Q: The target is archaeal 50S ribosomal protein L30: MYAVIRIRGTVSVKPDTRKTLEYLNLRRANNLSIWPETNQFKKAIKKIEPMVTFGKIDEETLTKLIEKRGKMIEGKLDTKKIVAELKNGKSANEVGLVNCFTLSPPKKGFERKGVKKPYNLGGAYGDRKEKINELIMRMI

The starting binder is this nanobody: QVQLVESGGGLVQAGGSLRLSCAASGFGIEYASSAWYRQAPGKEREWVAAIYGYHGYTKYADSVKGRFTISRDNAKNTVYLQMNSLKPEDTAVYYCYVADDDDYWGQGTQVTVSA

Computed backbone of the complex, before any changes:
Amino acid sequence: MYAVIRIRGTVSVKPDTRKTLEYLNLRRANNLSIWPETNQFKKAIKKIEPMVTFGKIDEETLTKLIEKRGKMIEGKLDTKKIVAELKNGKSANEVGLVNCFTLSPPKKGFERKGVKKPYNLGGAYGDRKEKINELIMRMI
Amino acid sequence: QVQLVESGGGLVQAGGSLRLSCAASGFGIEYASSAWYRQAPGKEREWVAAIYGYHGYTKYADSVKGRFTISRDNAKNTVYLQMNSLKPEDTAVYYCYVADDDDYWGQGTQVTVSA
Repeated sequence: MYAVIRIRGTVSVKPDTRKTLEYLNLRRANNLSIWPETNQFKKAIKKIEPMVTFGKIDEETLTKLIEKRGKMIEGKLDTKKIVAELKNGKSANEVGLVNCFTLSPPKKGFERKGVKKPYNLGGAYGDRKEKINELIMRMI
Repeated sequence: QVQLVESGGGLVQAGGSLRLSCAASGFGIEYASSAWYRQAPGKEREWVAAIYGYHGYTKYADSVKGRFTISRDNAKNTVYLQMNSLKPEDTAVYYCYVADDDDYWGQGTQVTVSA
């Protein structure tokens, strides 16, 4: 299960990039969405990598994310049930979870080199692997 | 400004059909998840049907499976609920719900099914 956070908001983007952000439910900065790791997801993330940061979400962070920000399209929010189903490989859509979490800006900000540099070079964008969990905890 | 406007409600005899429409403005519905809810007098609002994300996976409450169909027309930015084989217990105000970065609700449209 991957979490993807949009970190650049007001930049003019190419139409294809904008469609991909909408496909991943990332209309605004600080929106987060969760996705199973599929080939379609991998293709989508490559198109928008400079606009986002992402990584594998762990169970503790997922539980807190859903407790604090979770909303349902249908049914009542049952965090333990939803987390269990997501761990078993179901998507947010399959469990009726709204797959857009509006987060606060991160406490203490993003990485020092800013949102226009990749994570592996001291910036904020791109794959941060398990460090996505620490970032999410600073934004919920 | 995001707006959802329902239409297509009315009075219909049992066994009849209606199609509800929910026209969205201010954002595109193609990638959002949409649902229909209903509220009968004296009851809590209940979920009826949903259509999820770009791929359009659908789900239905057990009480309406096989009778109701949720769909959308991305070119018209509109979500539909086709209601067939209507029963008096389907009488309610029907609400369009769209969930994205915020919660958006329509004003509701009355559906009344006479015996």

A: All structures and binding outcomes here are computed predictions, not measurements.

Q: Numbering sequentially along each chain, the first step is G28->L, A35->I and Y52->F. The binder's G28 backbone hydrogen-bonds to target R27, A35 grazes target I73, and Y52 rests against target I73, N93 and G96. Does this leave binding unchanged?

A: No, predicted binding goes down, so the starting design remains the running best. The variant has no reliable placement on the target, leaving its contacts unknown. Enlarging two small residues may crowd the interface, but no single mutation can be blamed.

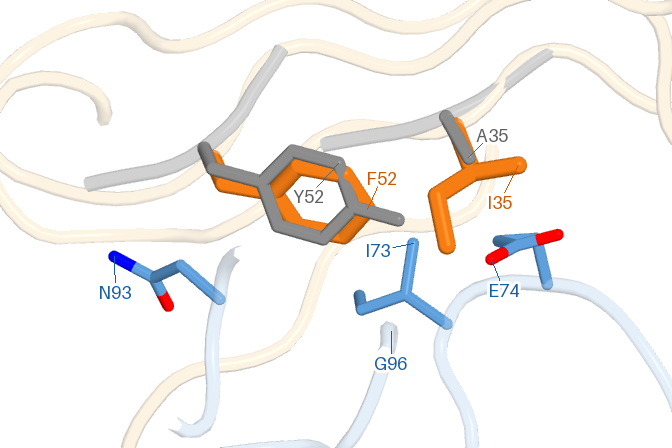
Y52->F and A35->I overlaid on the earlier pose, with old side chains gray, new ones orange, and target I73, E74, N93 and G96 blue. Only one of the repeated predictions is pictured each time, with dashes for its possible hydrogen bonds; some don't hold up in repeat predictions, and the text doesn't count them.

Q: Next come Y54->S and D100->N. Binder Y54 lies against target Y23, and D100 forms a salt bridge with target R27. In brief, what is the consequence for binding?

A: A large predicted improvement, and both mutations carry forward. S54 has no steady contact, while N100 brushes target N25, R27, K71, V98 and C100. The binder's G26 backbone gains a hydrogen bond to target R27. Removing one charge from a run of aspartates in CDR3, the third binding loop, may ease repulsion within it, though either mutation could be responsible.

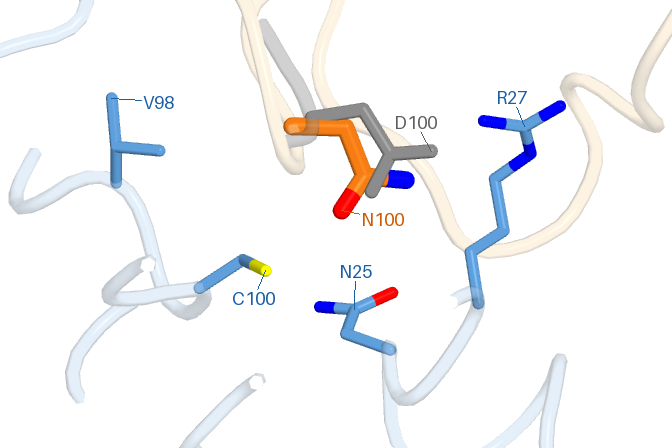
D100->N with target N25, R27, V98 and C100.

Q: Binder G53, in CDR2, only grazes target N93. Does G53->F help or hurt?

A: It hurts predicted binding, so glycine stays. The new ring lies against target W35 and N93, and binder A35 gains contact with target I73, so the contacts don't explain the decline. Possibly the loop needs a backbone shape that glycine adopts more easily.

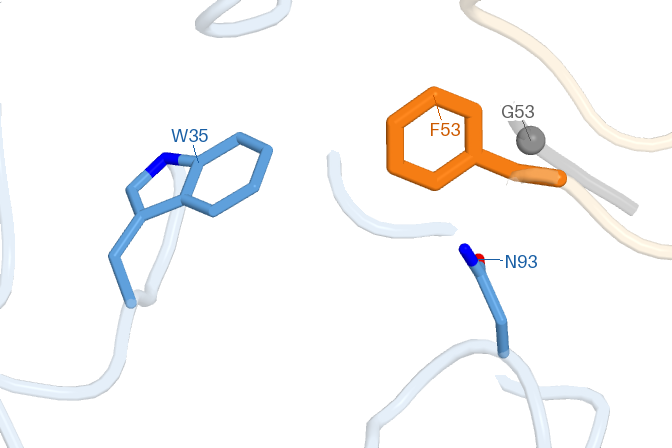
G53->F with target W35 and N93.

Q: Binder A32 has no steady contact, Y57 brushes target N93 and E94, and D103 forms a salt bridge with target K71. What would you expect from A32->P, Y57->I and D103->E?

A: Expect weaker binding; none is kept. P32 grazes target N25, I57 has no lasting contact, and E103 touches target K71 without the salt bridge. Glutamate's extra carbon may misplace the charge, although the proline or the lost ring could also matter.

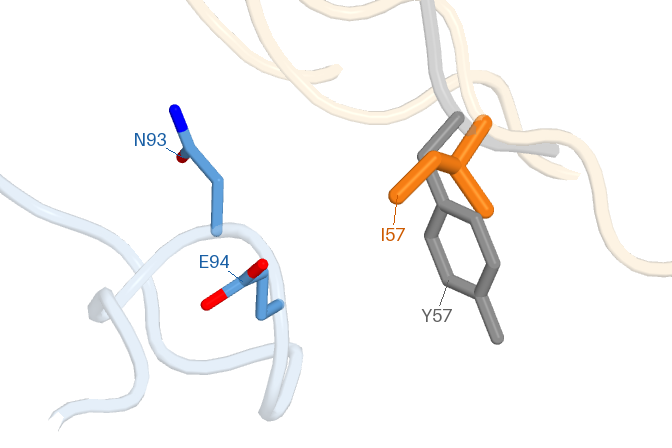
Y57->I with target N93 and E94.

Q: Binder S34 lightly touches target I73, and Y52 sits against target I73, N93 and G96. What happens if we go with S34->V and Y52->L?

A: Predicted binding is roughly unchanged, and the running best stands. V34 has no steady contact, while L52 keeps the tyrosine's partners. Binder A35 and A50 close onto target I73, but binder F27 loses its packing against target R27. These shifts may cancel, and a ring at 52 appears dispensable.

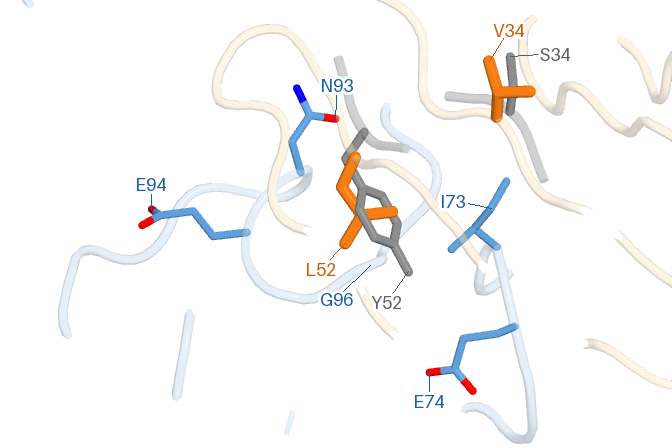
Y52->L and S34->V with target I73, E74, N93, E94 and G96.

Q: Binder F27 leans on target R27, H55 has no steady contact, and N100 brushes target N25, R27, K71, V98 and C100. Might F27->L, H55->D and N100->T make binding poorer?

A: No, this variant is predicted to bind better and becomes the running best. L27 still leans on target R27, D55 grazes target N93, and T100 keeps the same light contacts except target N25. Such small differences don't explain the gain or show which mutation supplies it.

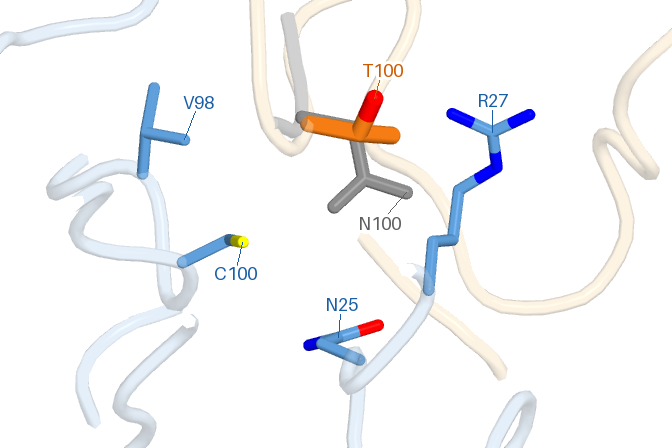
N100->T with target N25, R27, V98 and C100.

Q: Binder K59 now skims target E74 and E94, while A99 sits against target V98. Do K59->Y and A99->F leave binding unchanged?

A: No, predicted binding drops sharply, and both are discarded. No dependable bound structure emerges. Phenylalanine may not fit where alanine's methyl group meets the target, and tyrosine removes a positive charge near two glutamates, but the effects can't be separated.

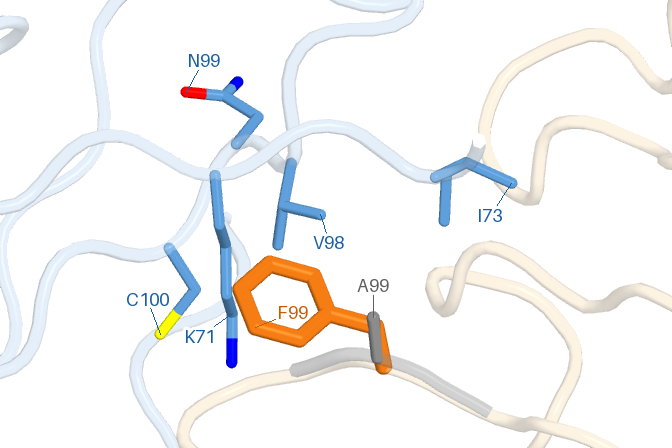
A99->F overlaid on the earlier pose, with target K71, I73, V98, N99 and C100.

Q: Take Y52->W, Y57->W and D103->S. Binder Y52 contacts target I73, N93 and G96, Y57 rests on target E94, and D103 pairs with target K71. How would you sum up the effect?

A: A large predicted decline, so the running best stands. Both tryptophans keep those contacts, and W52 adds a hydrogen bond to the target's N93 backbone, but S103 hardly reaches target K71. The lost salt bridge is a plausible cost, as is the bulk of the larger rings.

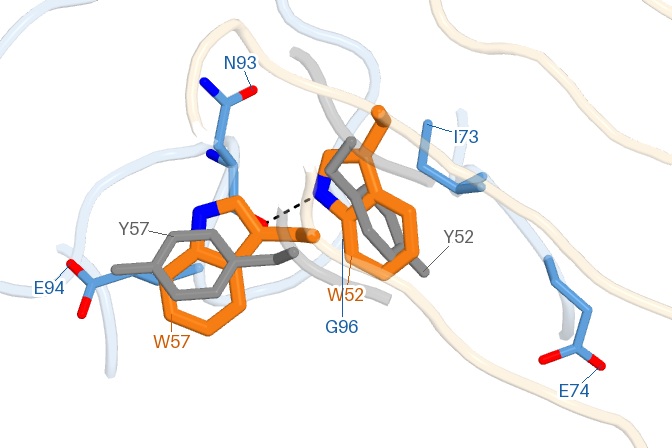
Y52->W and Y57->W with target I73, E74, N93, E94 and G96.

Q: With binder Y52 still against target I73, N93 and G96, does Y52->T alone help or hurt?

A: It helps predicted binding and is kept. T52 touches target I73 and N93 and hydrogen-bonds to the latter's backbone, while binder A35 and A50 settle against target I73. The leucine variant had similar alanine contacts, and the tryptophan variant a similar hydrogen bond. Threonine may succeed by allowing both, though those variants carried other mutations.

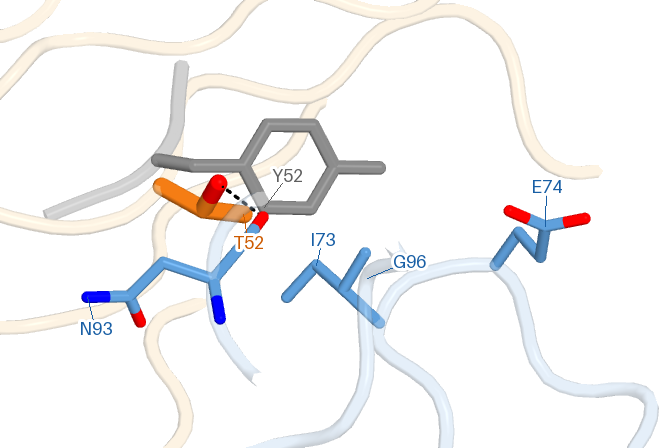
Y52->T with target I73, E74, N93 and G96.

Q: Binder S33 nestles against target I73, and Y104 hydrogen-bonds to target R27. What would you expect from S33->I with Y104->W?

A: Expect much weaker binding; neither carries forward. The bound arrangement is too uncertain to assign contacts. Isoleucine may crowd target I73, and tryptophan lacks the hydroxyl that probably engages the arginine.

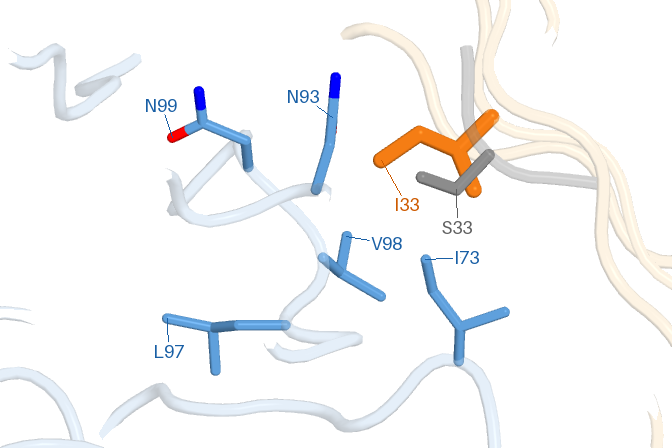
S33->I overlaid on the earlier pose, with target I73, N93, L97, V98 and N99.

Q: What happens if the only mutation is S33->W, at that same serine beside target I73?

A: Predicted binding gets much weaker, so serine stays. W33 reaches target N25, I73, V98 and N99 and hydrogen-bonds to target N93, as does binder D55. However, binder T52 loses its packing on target I73 and its bond to the target's N93 backbone, and the backbone bond to target R27 shifts from binder G26 to G28. The large ring seems to gain its contacts by displacing a better arrangement.

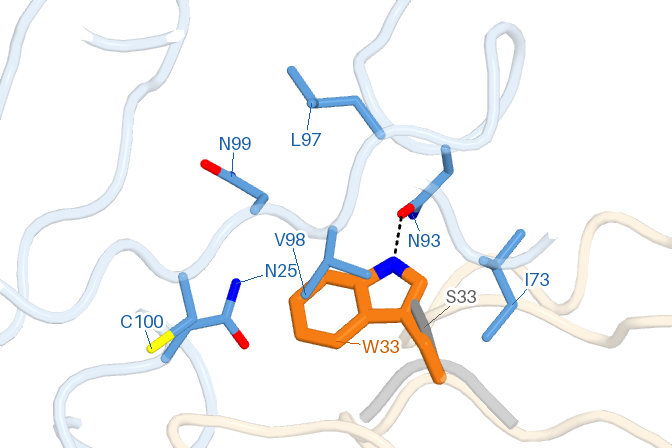
S33->W with target N25, I73, N93, L97, V98, N99 and C100.

Q: Binder Y57 now lies across target N93 and E94. Might Y57->Q bind more poorly?

A: Yes, poorer binding is expected, and tyrosine is retained. Q57 only skims those residues, and binder T52 loses its hydrogen bond to the target's N93 backbone. The flat, rigid ring may support this patch in a way flexible glutamine cannot.

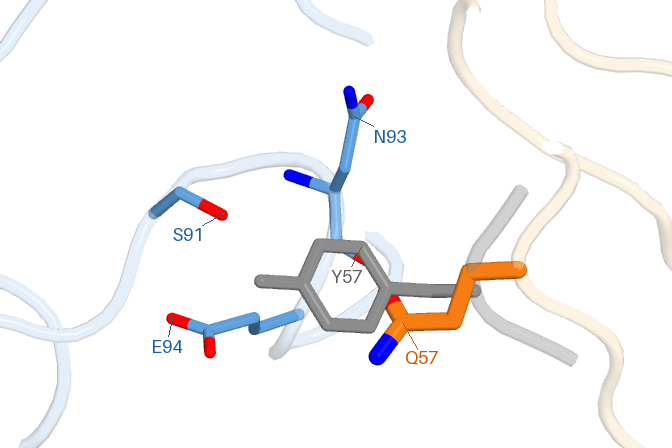
Y57->Q with target S91, N93 and E94.

Q: Binder A35 touches target I73, and Y57 covers target N93 and E94. Do A35->Y and Y57->S leave binding unchanged?

A: No, predicted binding falls steeply, and both are dropped. With no trustworthy structure, the reasons are tentative: tyrosine may overfill the space beside target I73, while serine gives up the ring at binder position 57.

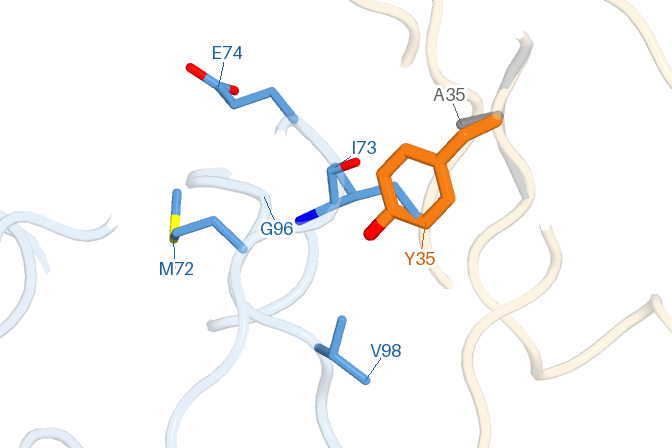
A35->Y overlaid on the earlier pose, with target M72, I73, E74, G96 and V98.

Q: Consider L27->V, Y31->L and Y57->L. Binder L27 meets target R27, Y31 meets target E22 and Y23, and Y57 meets target N93 and E94. What is the result?

A: A large predicted decline; the running best stands. V27 scarcely reaches target R27, L31 keeps only target E22, and L57 only target E94. Binder G26 and T52 lose their hydrogen bonds, and T52 leaves target I73. Binder D55 and K59 gain contacts with target N93 and E74 respectively, but these apparently cannot offset shrinking three side chains.

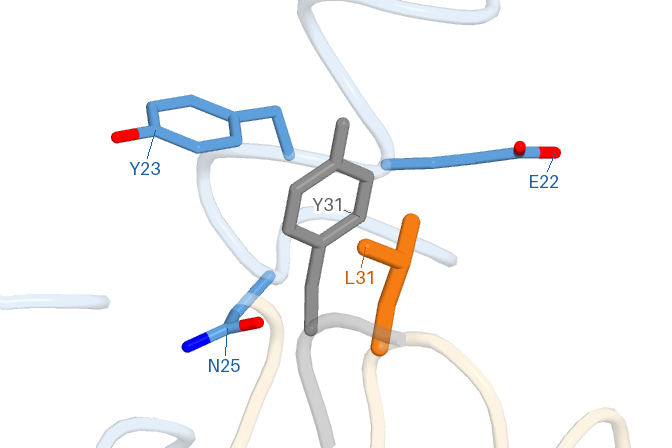
Y31->L with target E22, Y23 and N25.

Q: Binder L27 rests on target R27, S33 on target I73, and T100 brushes target R27, K71, V98 and C100. Do L27->F, S33->D and T100->D help or hurt?

A: They hurt predicted binding badly and are not kept. F27 and D33 retain their partners, and D100 makes a backbone hydrogen bond with target K71. Yet target R27 loses its hydrogen bonds to binder G26 and Y104 and its salt bridge to binder D101. That disruption may be costly, as may placing a charge against hydrophobic target I73.

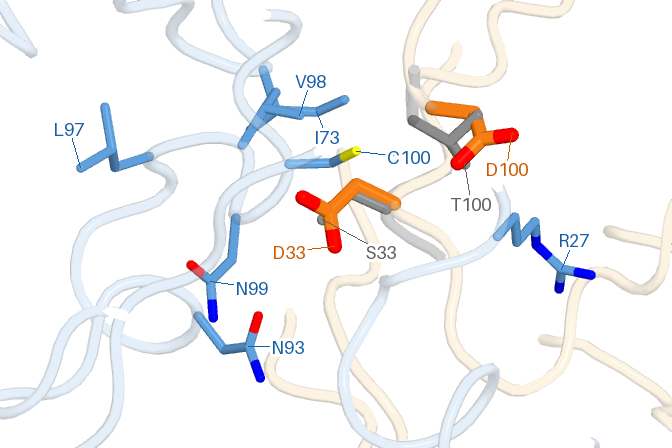
T100->D and S33->D with target R27, I73, N93, L97, V98, N99 and C100.

Q: Binder T100 has those same light contacts, and D102 grazes target K71. What would you expect from T100->S and D102->M?

A: Expect roughly unchanged binding, so the running best remains. S100 still brushes target R27, K71, V98 and C100, and M102 grazes target K71. Neither the threonine's methyl group nor the charge at 102 appears essential.

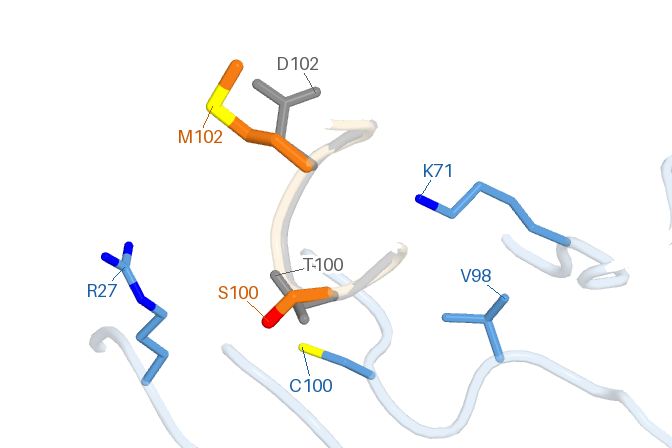
T100->S and D102->M with target R27, K71, V98 and C100.

Q: Binder L27 contacts target R27, Y31 contacts target E22 and Y23, and T52 touches target I73 and N93, hydrogen-bonding to the latter's backbone. What happens in a step with L27->F, Y31->F and T52->Y?

A: Predicted binding gets much weaker, and none is adopted. F27 only grazes target R27, F31 contacts target K19, E22 and Y23, and Y52 contacts target I73, N93 and G96 without the hydrogen bond. Binder A35 and A50 leave target I73, and G26 loses its bond to target R27. Undoing the favorable threonine probably contributes, though the other mutations may too.

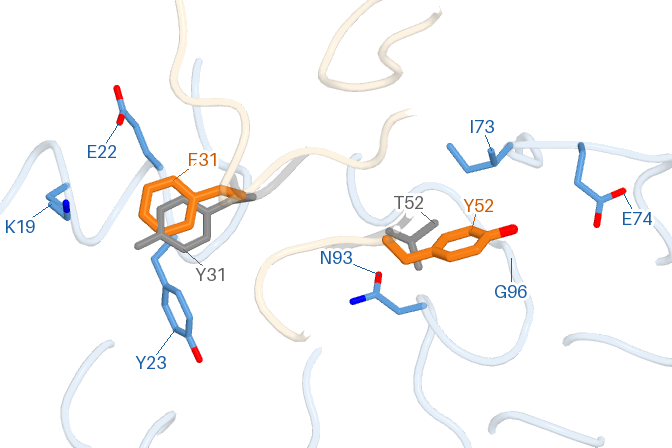
T52->Y and Y31->F with target K19, E22, Y23, I73, E74, N93 and G96.

Q: Which design is best overall?

A: The one carrying F27->L, Y52->T, Y54->S, H55->D and D100->T. Its interface is confidently modelled, and it is predicted to bind far better than the start: QVQLVESGGGLVQAGGSLRLSCAASGLGIEYASSAWYRQAPGKEREWVAAITGSDGYTKYADSVKGRFTISRDNAKNTVYLQMNSLKPEDTAVYYCYVATDDDYWGQGTQVTVSA

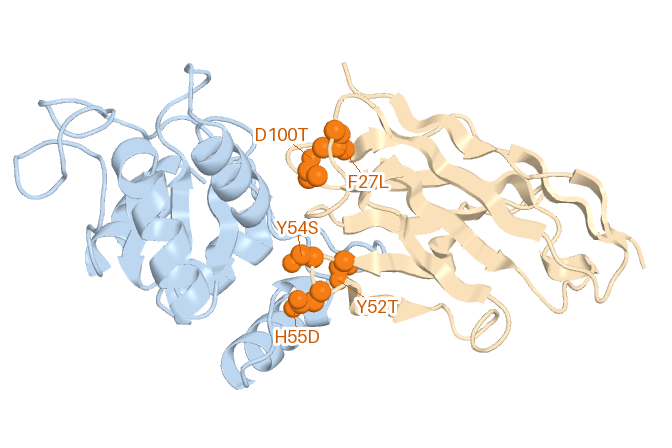
The whole final complex, with the target pale blue, the binder pale orange and side chains that differ from the start as orange spheres.

Q: What does this target want from a binder?

A: The predictions favor a close fit around target I73, made by small binder residues S33, A35, A50 and T52 together with Y97, while binder A99 meets target V98. At 52, compact, hydrogen-bonding threonine gives the only gain traced to a single mutation. They also favor tyrosine at 57, across target N93 and E94, and less certainly at 31, against target E22 and Y23.

Around that center, they favor complementary charges: binder D101 with target R27 and R28, binder D103 with target K71, and binder K59 with target E74. Target R27 also receives hydrogen bonds from the binder's G26 backbone and Y104, plus packing from L27. A small, neutral, polar residue seems to suit binder position 100. In the framework, Y37 bonds to the backbone of target I73 and G75, and W47 rests on target E74, though neither is varied here.

The predictions argue against bulk at binder positions 33 and 53 and against giving up the ring at 57. On the weaker evidence of combined mutations, they also disfavor enlarging 35 or 99 and replacing D103. Extra contacts are no reason to accept a side chain that disturbs the fit around target I73 or the bonds to target R27.